The starting design was a nanobody (VHH) set against ScpB, a subunit of the SMC-Scp complex, with all three CDRs touching the target. Every structure and binding outcome described here was computed, and none was measured.

Target sequence: MNEDHLARVQAIAEAALLAAGKPLSLEQLRELFVEDERPSRQVMEHVLVQLDKACEGRGFELKKVASGYRLQVREELAPWVGRLFEEKPQRYSRALLETLALIAYRQPITRGEIEDIRGVTVSSNIIRTLLEREWVRVVGHRDVPGRPAMYATTRQFLDYFNLTGLDELPPLSEVRDLEEIGREIERNIQGEIQFESSQNDSSDDPGQPGDNQAAESEQTLH

Starting nanobody: QVQLVETGGGLVQPGGSLRLSCTASGFSVKYFWMNWVRQAPGKGLEWLSGIVGFTGETYYVDSVKGRFTISRDNAKNTLYLQMNSLQPDDTAVYFCARSFVVALGDIDEMDYWGQGTQVTVSS

A model of the two together, with the target as the first chain:
Amino acid sequence: MNEDHLARVQAIAEAALLAAGKPLSLEQLRELFVEDERPSRQVMEHVLVQLDKACEGRGFELKKVASGYRLQVREELAPWVGRLFEEKPQRYSRALLETLALIAYRQPITRGEIEDIRGVTVSSNIIRTLLEREWVRVVGHRDVPGRPAMYATTRQFLDYFNLTGLDELPPLSEVRDLEEIGREIERNIQGEIQFESSQNDSSDDPGQPGDNQAAESEQTLH
Amino acid sequence: QVQLVETGGGLVQPGGSLRLSCTASGFSVKYFWMNWVRQAPGKGLEWLSGIVGFTGETYYVDSVKGRFTISRDNAKNTLYLQMNSLQPDDTAVYFCARSFVVALGDIDEMDYWGQGTQVTVSS
């Protein structure tokens, strides 16, 4: 493989990732080329490593997620880039994040089973929000009276939270409560330390909790 | 890098039993939804069974419930399908497949497949 061919493949892959506005799989990137020109999986993987290296020192990075690869703004630049957009109150309640984390670890799971584990009623609004954001979906019904819906996380959940798979979640044995799990999931999205100073940060640390909105705005916009 | 290799297929008489194995590399089976899918001659893909990564909970299509048992050995990174009371219409290529998400029979969510192992049930 000569360097001119590799550079051309890299340029095409970079342009496609920039234009798509969503993750592209390795196979989707390969399919941009006609059969006679199509890079092998190994060649495309090599090109993506080189593209990632080429992003060093720039304002964006190549990120691998469950659905493939995407270009995204580096988290440390979120305070500046976030100013391009009007304030969006994209806050996630602790109850929503705890519910989402429980689904991620115990899926497939019903609302009743979630309530049994959390010890409190789960708001219909929380379930609706998770479904509307497509972080969670109904994957079937439990074979018990009432046939309650079973929930599971989606590929969109993995992509939104910058995960390549559920194996990137912290082991359940290392986590003491659902609030901690929820913060860990959010931290994985941000790649930063802005959310973990204490259990009270969500309510009375305005500088740190404000980063939830800025970080969410950064992720949702680019 | 991710690889799934099925073994244990073969010829068996009706009423017989067979155990399939699927050895995984490049990932840990305990974190993923692992599945068995088959394709009979001239037919489409049919999901048979799955095992949920974190919980180990098992699911089956009704036509094999009671006859087939999915299991895994996390230490050997291996998925199994025990098939009992085999009949000629169980003749198929059997595939091991992985998905990132719990799909409960949604074949479109499966991202890696083995090459398959042939099971033939014949007198």
């Amino acid at each position: 493989m000569n360097e001119d061919h590799l550079a051309r493949v890299q340029a095409i892959a970079e342009a496609a990732l920039l234009a798509a506005g969503k993750p592209l799989s390795l196979e989707q990137l390969r399919e941009l080329f006609v059969e006679d020109e199509r890079p092998s999986r190994q060649v495309m993987e090599h090109v993506l490593v080189q593209l990632d290296k080429a992003c060093e020192g720039r304002g964006f990075e190549l990120k691998k997620v469950a659905s493939g690869y995407r270009l995204q703004v580096r988290e440390e630049l979120a305070p500046w880039v976030g100013r391009l957009f009007e304030e969006k109150p994209q806050r996630y309640s602790r109850a929503l994040l705890e519910t989402l984390a429980l689904i991620a670890y115990r899926q497939p799971i019903t609302r009743g089973e979630i309530e049994d584990i959390r010890g409190v009623t789960v708001s219909s609004n929380i379930i609706r929000t998770l479904l509307e954001r497509e972080w969670v979906r109904v994957v079937g019904h439990r074979d018990v009276p009432g046939r309650p819906a079973m929930y599971a996380t989606t590929r969109q959940f993995l992509d939104y939270f910058n995960l390549t798979g559920l194996d990137e979640l912290p082991p359940l044995s290392e986590v003491r409560d659902l609030e901690e799990i929820g913060r860990e999931i959010e931290r994985n999205i941000q790649g930063e330390i802005q959310f973990e100073s204490s259990q009270n940060d969500s309510s009375d640390d305005p500088g740190q909790p404000g980063d939830n909105q800025a970080a969410e705005s950064e992720q949702t916009l680019h | 890098q991710v690889q799934l290799v099925e073994t244990g297929g073969g010829l068996v008489q009706p009423g017989g039993s067979l155990r399939l194995s699927c050895t995984a590399s490049g990932f840990s089976v305990k974190y993923f939804w692992m599945n068995w899918v088959r394709q009979a001659p001239g037919k489409g893909l049919e999901w048979l069974s799955g095992i949920v990564g974190f919980t180990g909970e098992t699911y089956y299509v009704d036509s094999v419930k009671g006859r087939f048992t999915i299991s895994r050995d996390n230490a050997k990174n291996t998925l199994y399908l025990q098939m009992n009371s085999l009949q000629p219409d169980d003749t198929a290529v059997y595939f091991c497949a992985r998905s990132f998400v719990v799909a409960l029979g949604d074949i479109d969510e499966m991202d890696y497949w083995g090459q398959g192992t042939q099971v033939t049930v014949s007198s």

Residues are numbered sequentially along each chain, without an antibody scheme. In CDR1, Tyr31 and Phe32 leaned on target Asp167. In CDR2, Val52 and Tyr59 met target Pro108, Phe54 and Thr55 touched target Leu166 and Arg106 respectively, and Glu57 and Tyr59 held target Arg142. CDR3 laid the hydrophobic Phe100, Val101, Val102 and Leu104 against the surface, while its Asp106 and Glu109 paired with target Arg137 and Arg155. This design was the first running best.

## Mutant 1: Glu57Thr + Leu104His

Glu57 formed a salt bridge with target Arg142, and Leu104 rested on Val139 in a target strand. The double variant was predicted to bind worse than the start. No reliable pose emerged. Losing the charge pair or putting a polar ring against valine could each have been responsible.

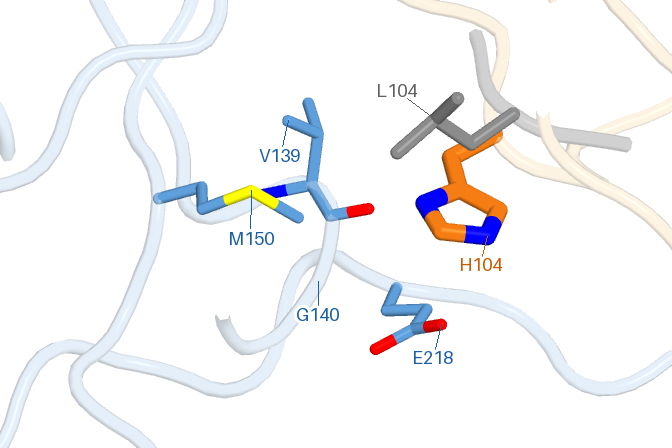
Leu104His near target Val139, Gly140 and Met150, with the old side chain in gray, the new one in orange and target residues in blue. Dashes in these pictures mark polar contacts in a single prediction; the text counts only contacts that most of the models share.

## Mutant 2: Val102Leu

Val102 in CDR3 sat among target Gln107, Pro108 and Ala152. In the model, the Val102Leu form performed worse than the running best. It could not be placed with confidence, perhaps because this spot has little room for a longer side chain.

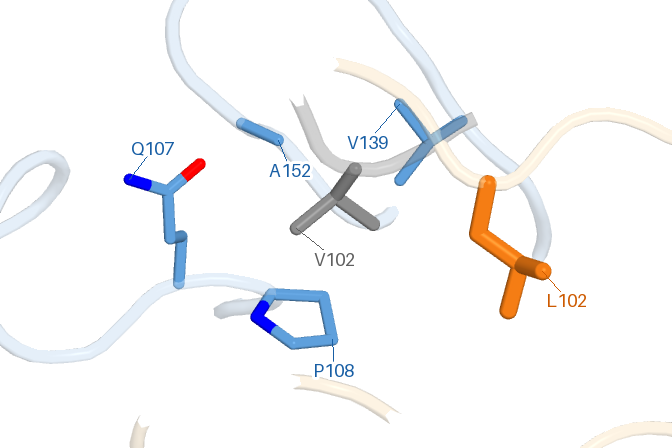
Val102Leu among target Gln107, Pro108, Val139 and Ala152.

## Mutant 3: Phe54Ile + Ala103Trp

Phe54 lay against target Leu166, while Ala103 in CDR3 only grazed target Arg137. The predicted interaction lost strength against the running best. Its geometry was uncertain, and the effect of removing one aromatic side chain could not be separated from that of adding a bulky one elsewhere.

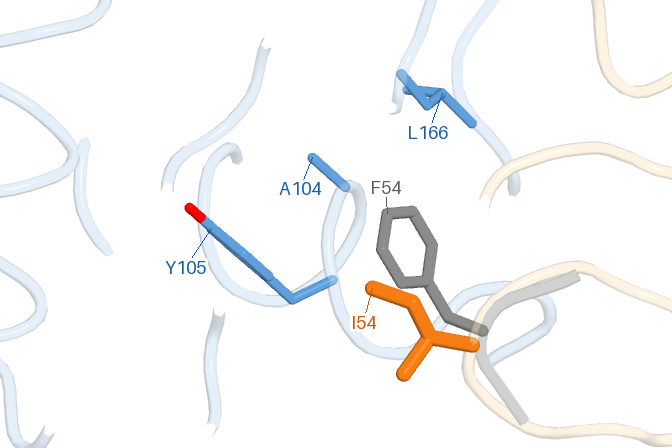
Phe54Ile beside target Ala104, Tyr105 and Leu166.

## Mutant 4: Leu104Phe

Leu104 in CDR3 covered target Val139. The Leu104Phe variant was expected to bind about as well as the running best and was not kept. The ring still met target Val139, but the nanobody shifted, bringing Phe54 onto target Tyr105 and breaking the salt bridge from Asp106 to target Arg137. The gain and loss may have cancelled.

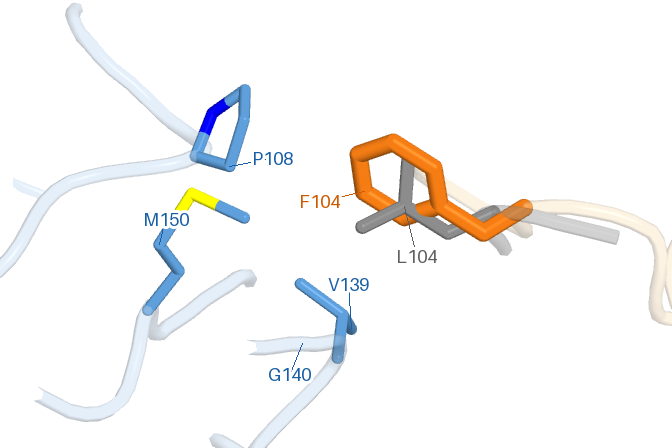
Leu104Phe with target Pro108, Val139, Gly140 and Met150.

## Mutant 5: Asp106Pro

Asp106 in CDR3 paired with the charge of target Arg137. The Asp106Pro form was computed to perform worse than the running best. It gave no dependable pose. Proline both removes the charge and restricts the backbone, so an altered loop shape may have mattered as much as the salt bridge.

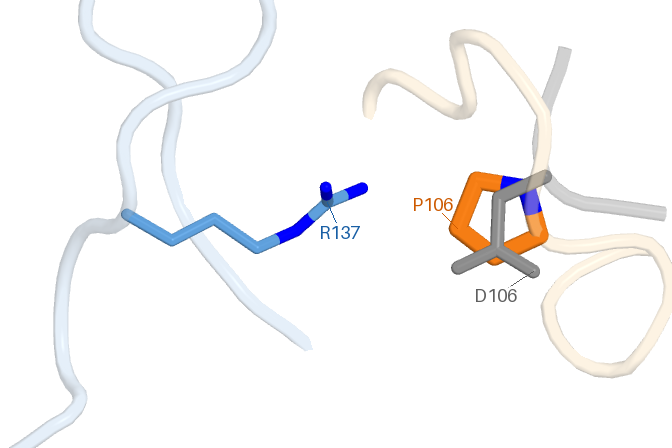
Asp106Pro beside target Arg137.

## Mutant 6: Val102Glu + Asp106Glu

Val102 touched target Gln107, Pro108 and Ala152, and Asp106 bridged to target Arg137. The modelled interaction of this variant was weaker than that of the running best. Its contacts were unresolved. Partly burying a charge at position 102 is a plausible cost, though the longer acid at 106 may also have contributed.

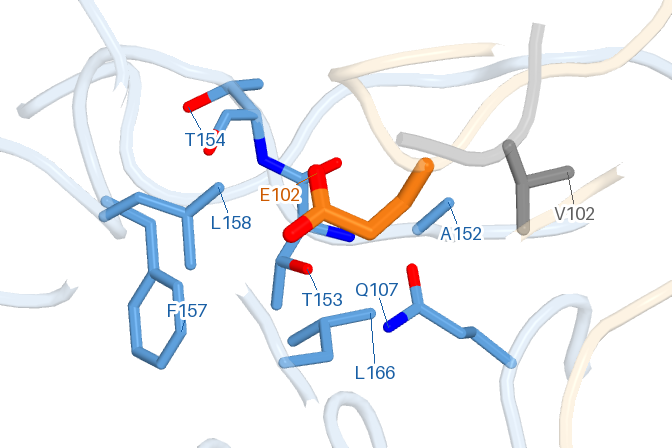
Val102Glu laid onto the earlier design's pose, near target Gln107, Ala152, Thr154 and Leu166.

## Mutant 7: Ala103Tyr + Asp106Glu

Both original CDR3 residues faced target Arg137, Ala103 brushing it and Asp106 forming a salt bridge. This variant was predicted to bind worse than the running best. No trustworthy pose was found. Both mutants with a large ring at 103 had fared worse, as had both with Glu106, but neither change was tested alone.

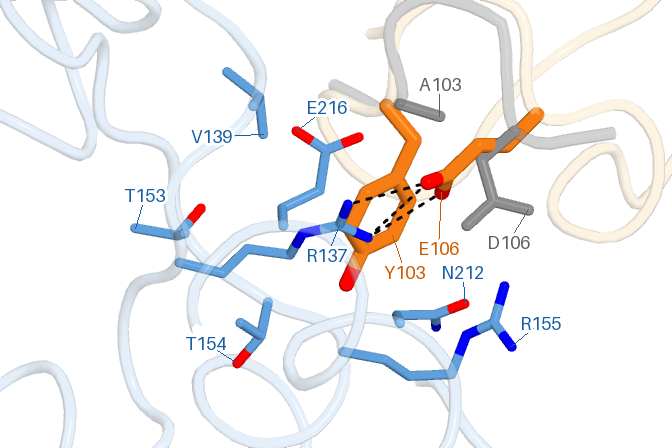
Ala103Tyr + Asp106Glu near target Arg137, Val139, Thr153 and Arg155.

## Mutant 8: Phe54Arg

Phe54 in CDR2 rested against Leu166 in a target helix. The Phe54Arg form outperformed the running best in the prediction and was carried forward. Arg54 hydrogen-bonded to the backbone of target Leu166 and Leu169 and lay along the latter, while Phe100 gained contact with target Thr164. This site probably suits a long hydrogen-bond donor that can reach backbone carbonyls.

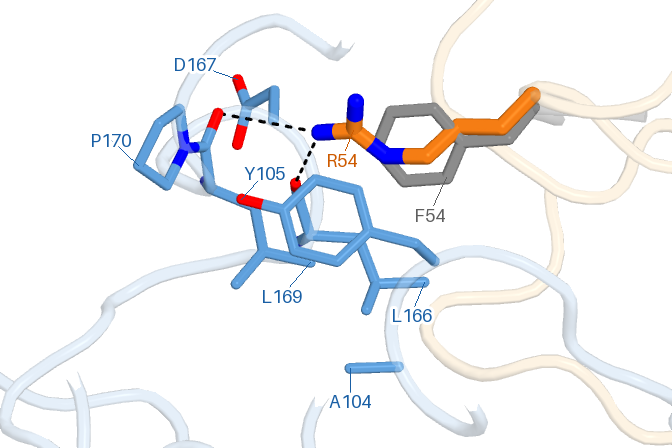
Phe54Arg among target Tyr105, Leu166, Asp167 and Leu169.

## Mutant 9: Val52Leu

Val52 in CDR2 sat against Pro108 in a target loop. The computed interaction of the Val52Leu variant lost a great deal of strength against the running best. The nanobody no longer had a credible placement. Since leucine is also hydrophobic, the likely problem was its size or shape in a close fit.

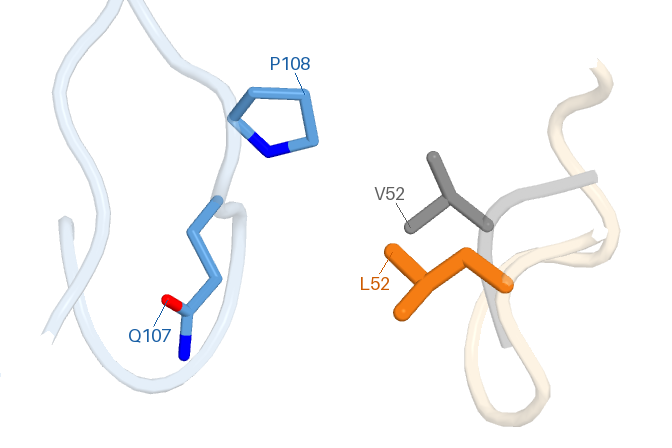
Val52Leu beside target Gln107 and Pro108.

## Mutant 10: Tyr59Pro

Tyr59 touched target Pro108 and hydrogen-bonded to target Arg142. The Tyr59Pro variant was expected to bind worse than the running best. Pro59 made no lasting contact, and a new one between nanobody Trp33 and target Pro108 apparently did not compensate. Proline may also have strained the local backbone.

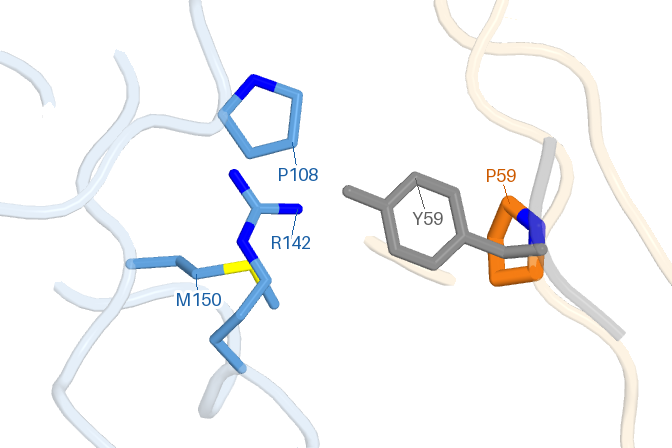
Tyr59Pro with target Pro108, Arg142 and Met150.

## Mutant 11: Glu109Asp

In the running best, Glu109 of CDR3 formed salt bridges with target Arg137 and Arg155. The Glu109Asp form was predicted to perform on a par with that design and was not adopted. The shorter acid kept both bridges as the pose shifted. Val102 gained a backbone hydrogen bond to target Arg137, perhaps offsetting the lost packing of Arg54, Phe100 and Val101 against target Leu169, Thr164 and Arg155 respectively.

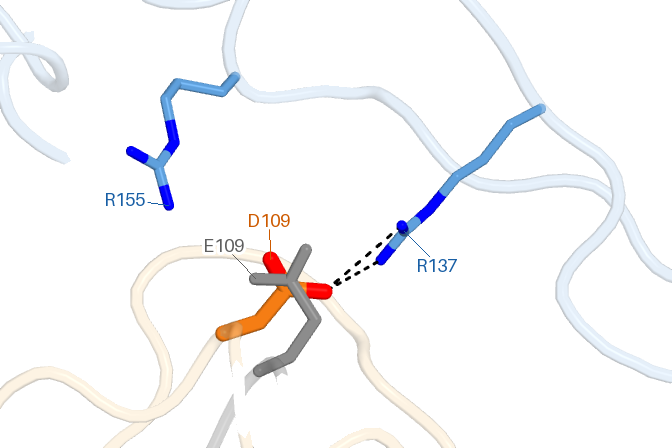
Glu109Asp with target Arg137 and Arg155.

## Mutant 12: Tyr31Leu

Tyr31 in CDR1 leaned on Asp167 in a target helix. The modelled interaction of the Tyr31Leu variant lost strength against the running best. Leu31 touched the same residue, so the contacts did not explain the drop.

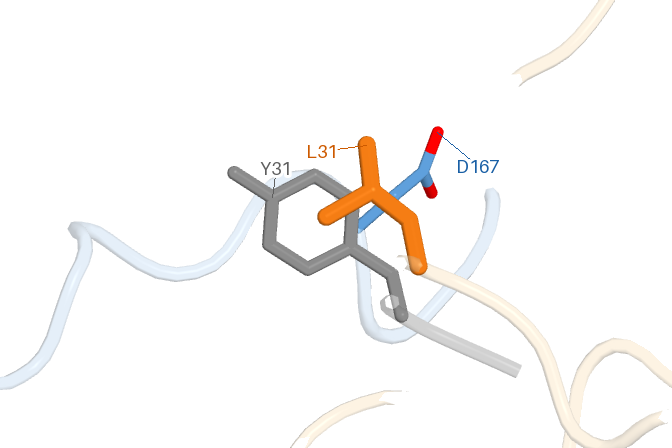
Tyr31Leu beside target Asp167.

## Mutant 13: Phe100Leu

Phe100 in CDR3 spread across target Ala66, Arg155, Leu158, Thr164 and Gly165. The Phe100Leu variant was predicted to bind better, and it became the running best, with Arg54 retained. Leu100 touched only target Ala66, while Glu109 regained a backbone hydrogen bond to target Arg155 that the start had made. The smaller side chain may have let the loop settle more comfortably despite covering less surface.

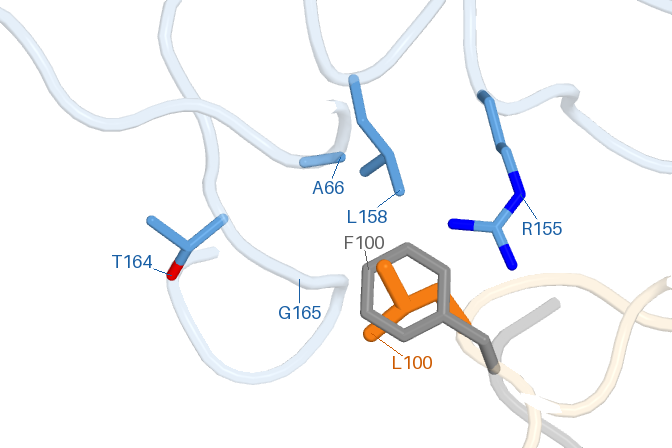
Phe100Leu among target Ala66, Arg155, Leu158, Thr164 and Gly165.

## Mutant 14: Val102Thr

Val102 now lay against target Gln107 and Pro108. In the model, the Val102Thr form performed on a par with the running best, which stayed unchanged. Thr102 kept both contacts, and Asp106 recovered its salt bridge to target Arg137. Threonine resembles valine in size and branching, which, given the leucine result, suggests that shape mattered more here than hydrophobicity.

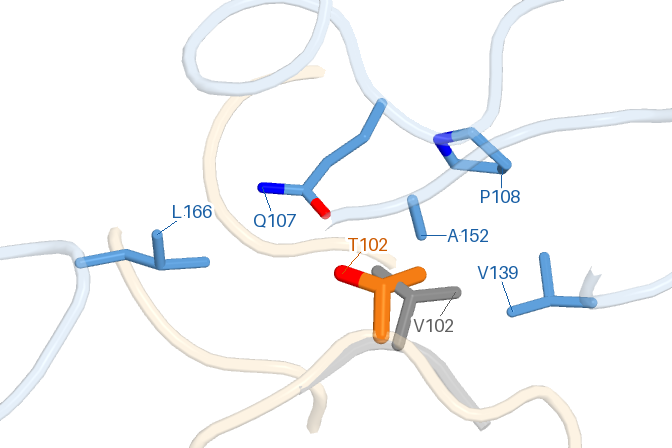
Val102Thr near target Gln107, Pro108, Val139 and Ala152.

## Mutant 15: Val101Met

Val101 in CDR3 rested on target Thr154 and Arg155. The predicted interaction of the Val101Met variant weakened relative to the running best. Met101 met the same residues, but Glu109 lost its salt bridge to target Arg137 and its backbone hydrogen bond to target Arg155. The longer side chain probably disturbed this neighbouring polar network.

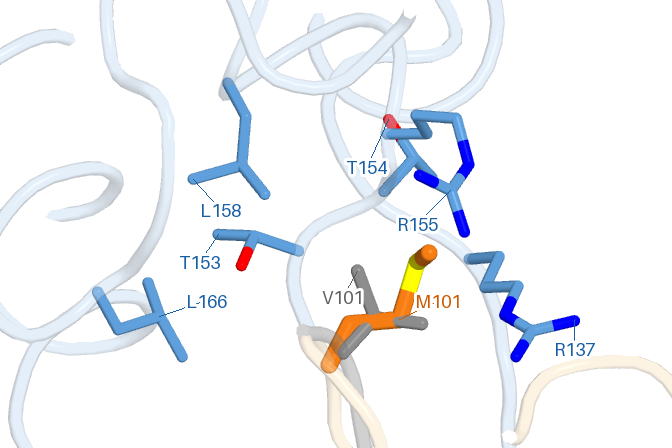
Val101Met near target Arg137, Thr154 and Arg155.

## Mutant 16: Val52Thr + Gly53Pro

In CDR2, Val52 touched target Pro108, while Gly53 had no consistent partner. The double variant was computed to bind better than the running best, and both mutations were kept. Thr52 stayed on target Pro108, and Pro53 reached target Leu166. Threonine probably preserved the fit that leucine had upset, and proline may have added packing and stiffened the loop, but neither was tested alone.

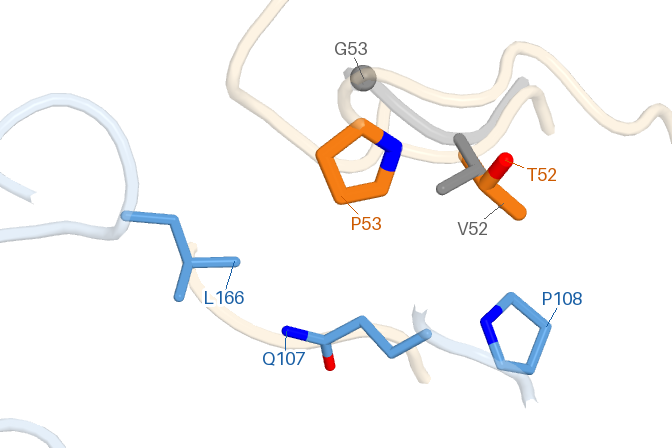
Val52Thr + Gly53Pro with target Gln107, Pro108 and Leu166.

## Mutant 17: Glu109Asp

In the updated running best, Glu109 bridged to target Arg137 and Arg155 and made a backbone hydrogen bond to the latter. The Glu109Asp form was predicted to perform on a par with it and was not kept. Asp109 preserved all these contacts, again suggesting that the charge mattered more than side-chain length.

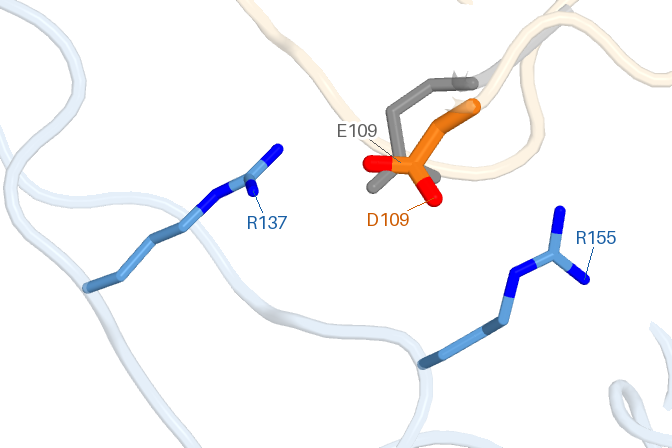
Glu109Asp beside target Arg137 and Arg155.

## The overall best and what the predictions favored

The best design carried Val52Thr + Gly53Pro + Phe54Arg + Phe100Leu. It was predicted to bind far better than the start, with moderate confidence in the modelled interface.

Final nanobody: QVQLVETGGGLVQPGGSLRLSCTASGFSVKYFWMNWVRQAPGKGLEWLSGITPRTGETYYVDSVKGRFTISRDNAKNTLYLQMNSLQPDDTAVYFCARSLVVALGDIDEMDYWGQGTQVTVSS

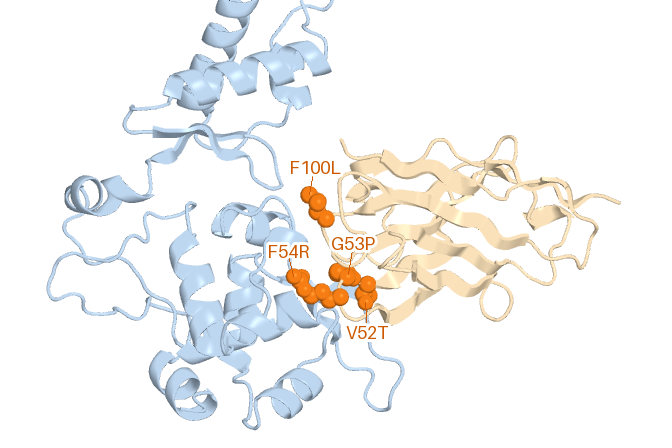
The whole final complex, with the target in pale blue, the nanobody in pale orange and side chains that differ from the start as orange spheres.

In CDR2, the predictions favored a compact valine or threonine at 52 against target Pro108, and arginine at 54 to reach the backbone around target Leu166. Proline at 53 was favored together with Thr52. Tyr59 and Glu57 continued to hold target Arg142, and the CDR1 aromatics Tyr31 and Phe32 stayed on target Asp167.

In CDR3, they favored modest side chains: leucine at 100 against target Ala66, valine at 101 against target Thr154 and Arg155, and valine or threonine at 102 beside target Gln107. Either acid served at 109 to pair with target Arg137 and Arg155.

The predictions argued most strongly against leucine at nanobody position 52, and also against longer side chains at 101 or 102, leucine at 31, and proline at 59 or 106. Large aromatics at 103 and glutamate at 106 looked unfavorable too, though they appeared only in double mutants.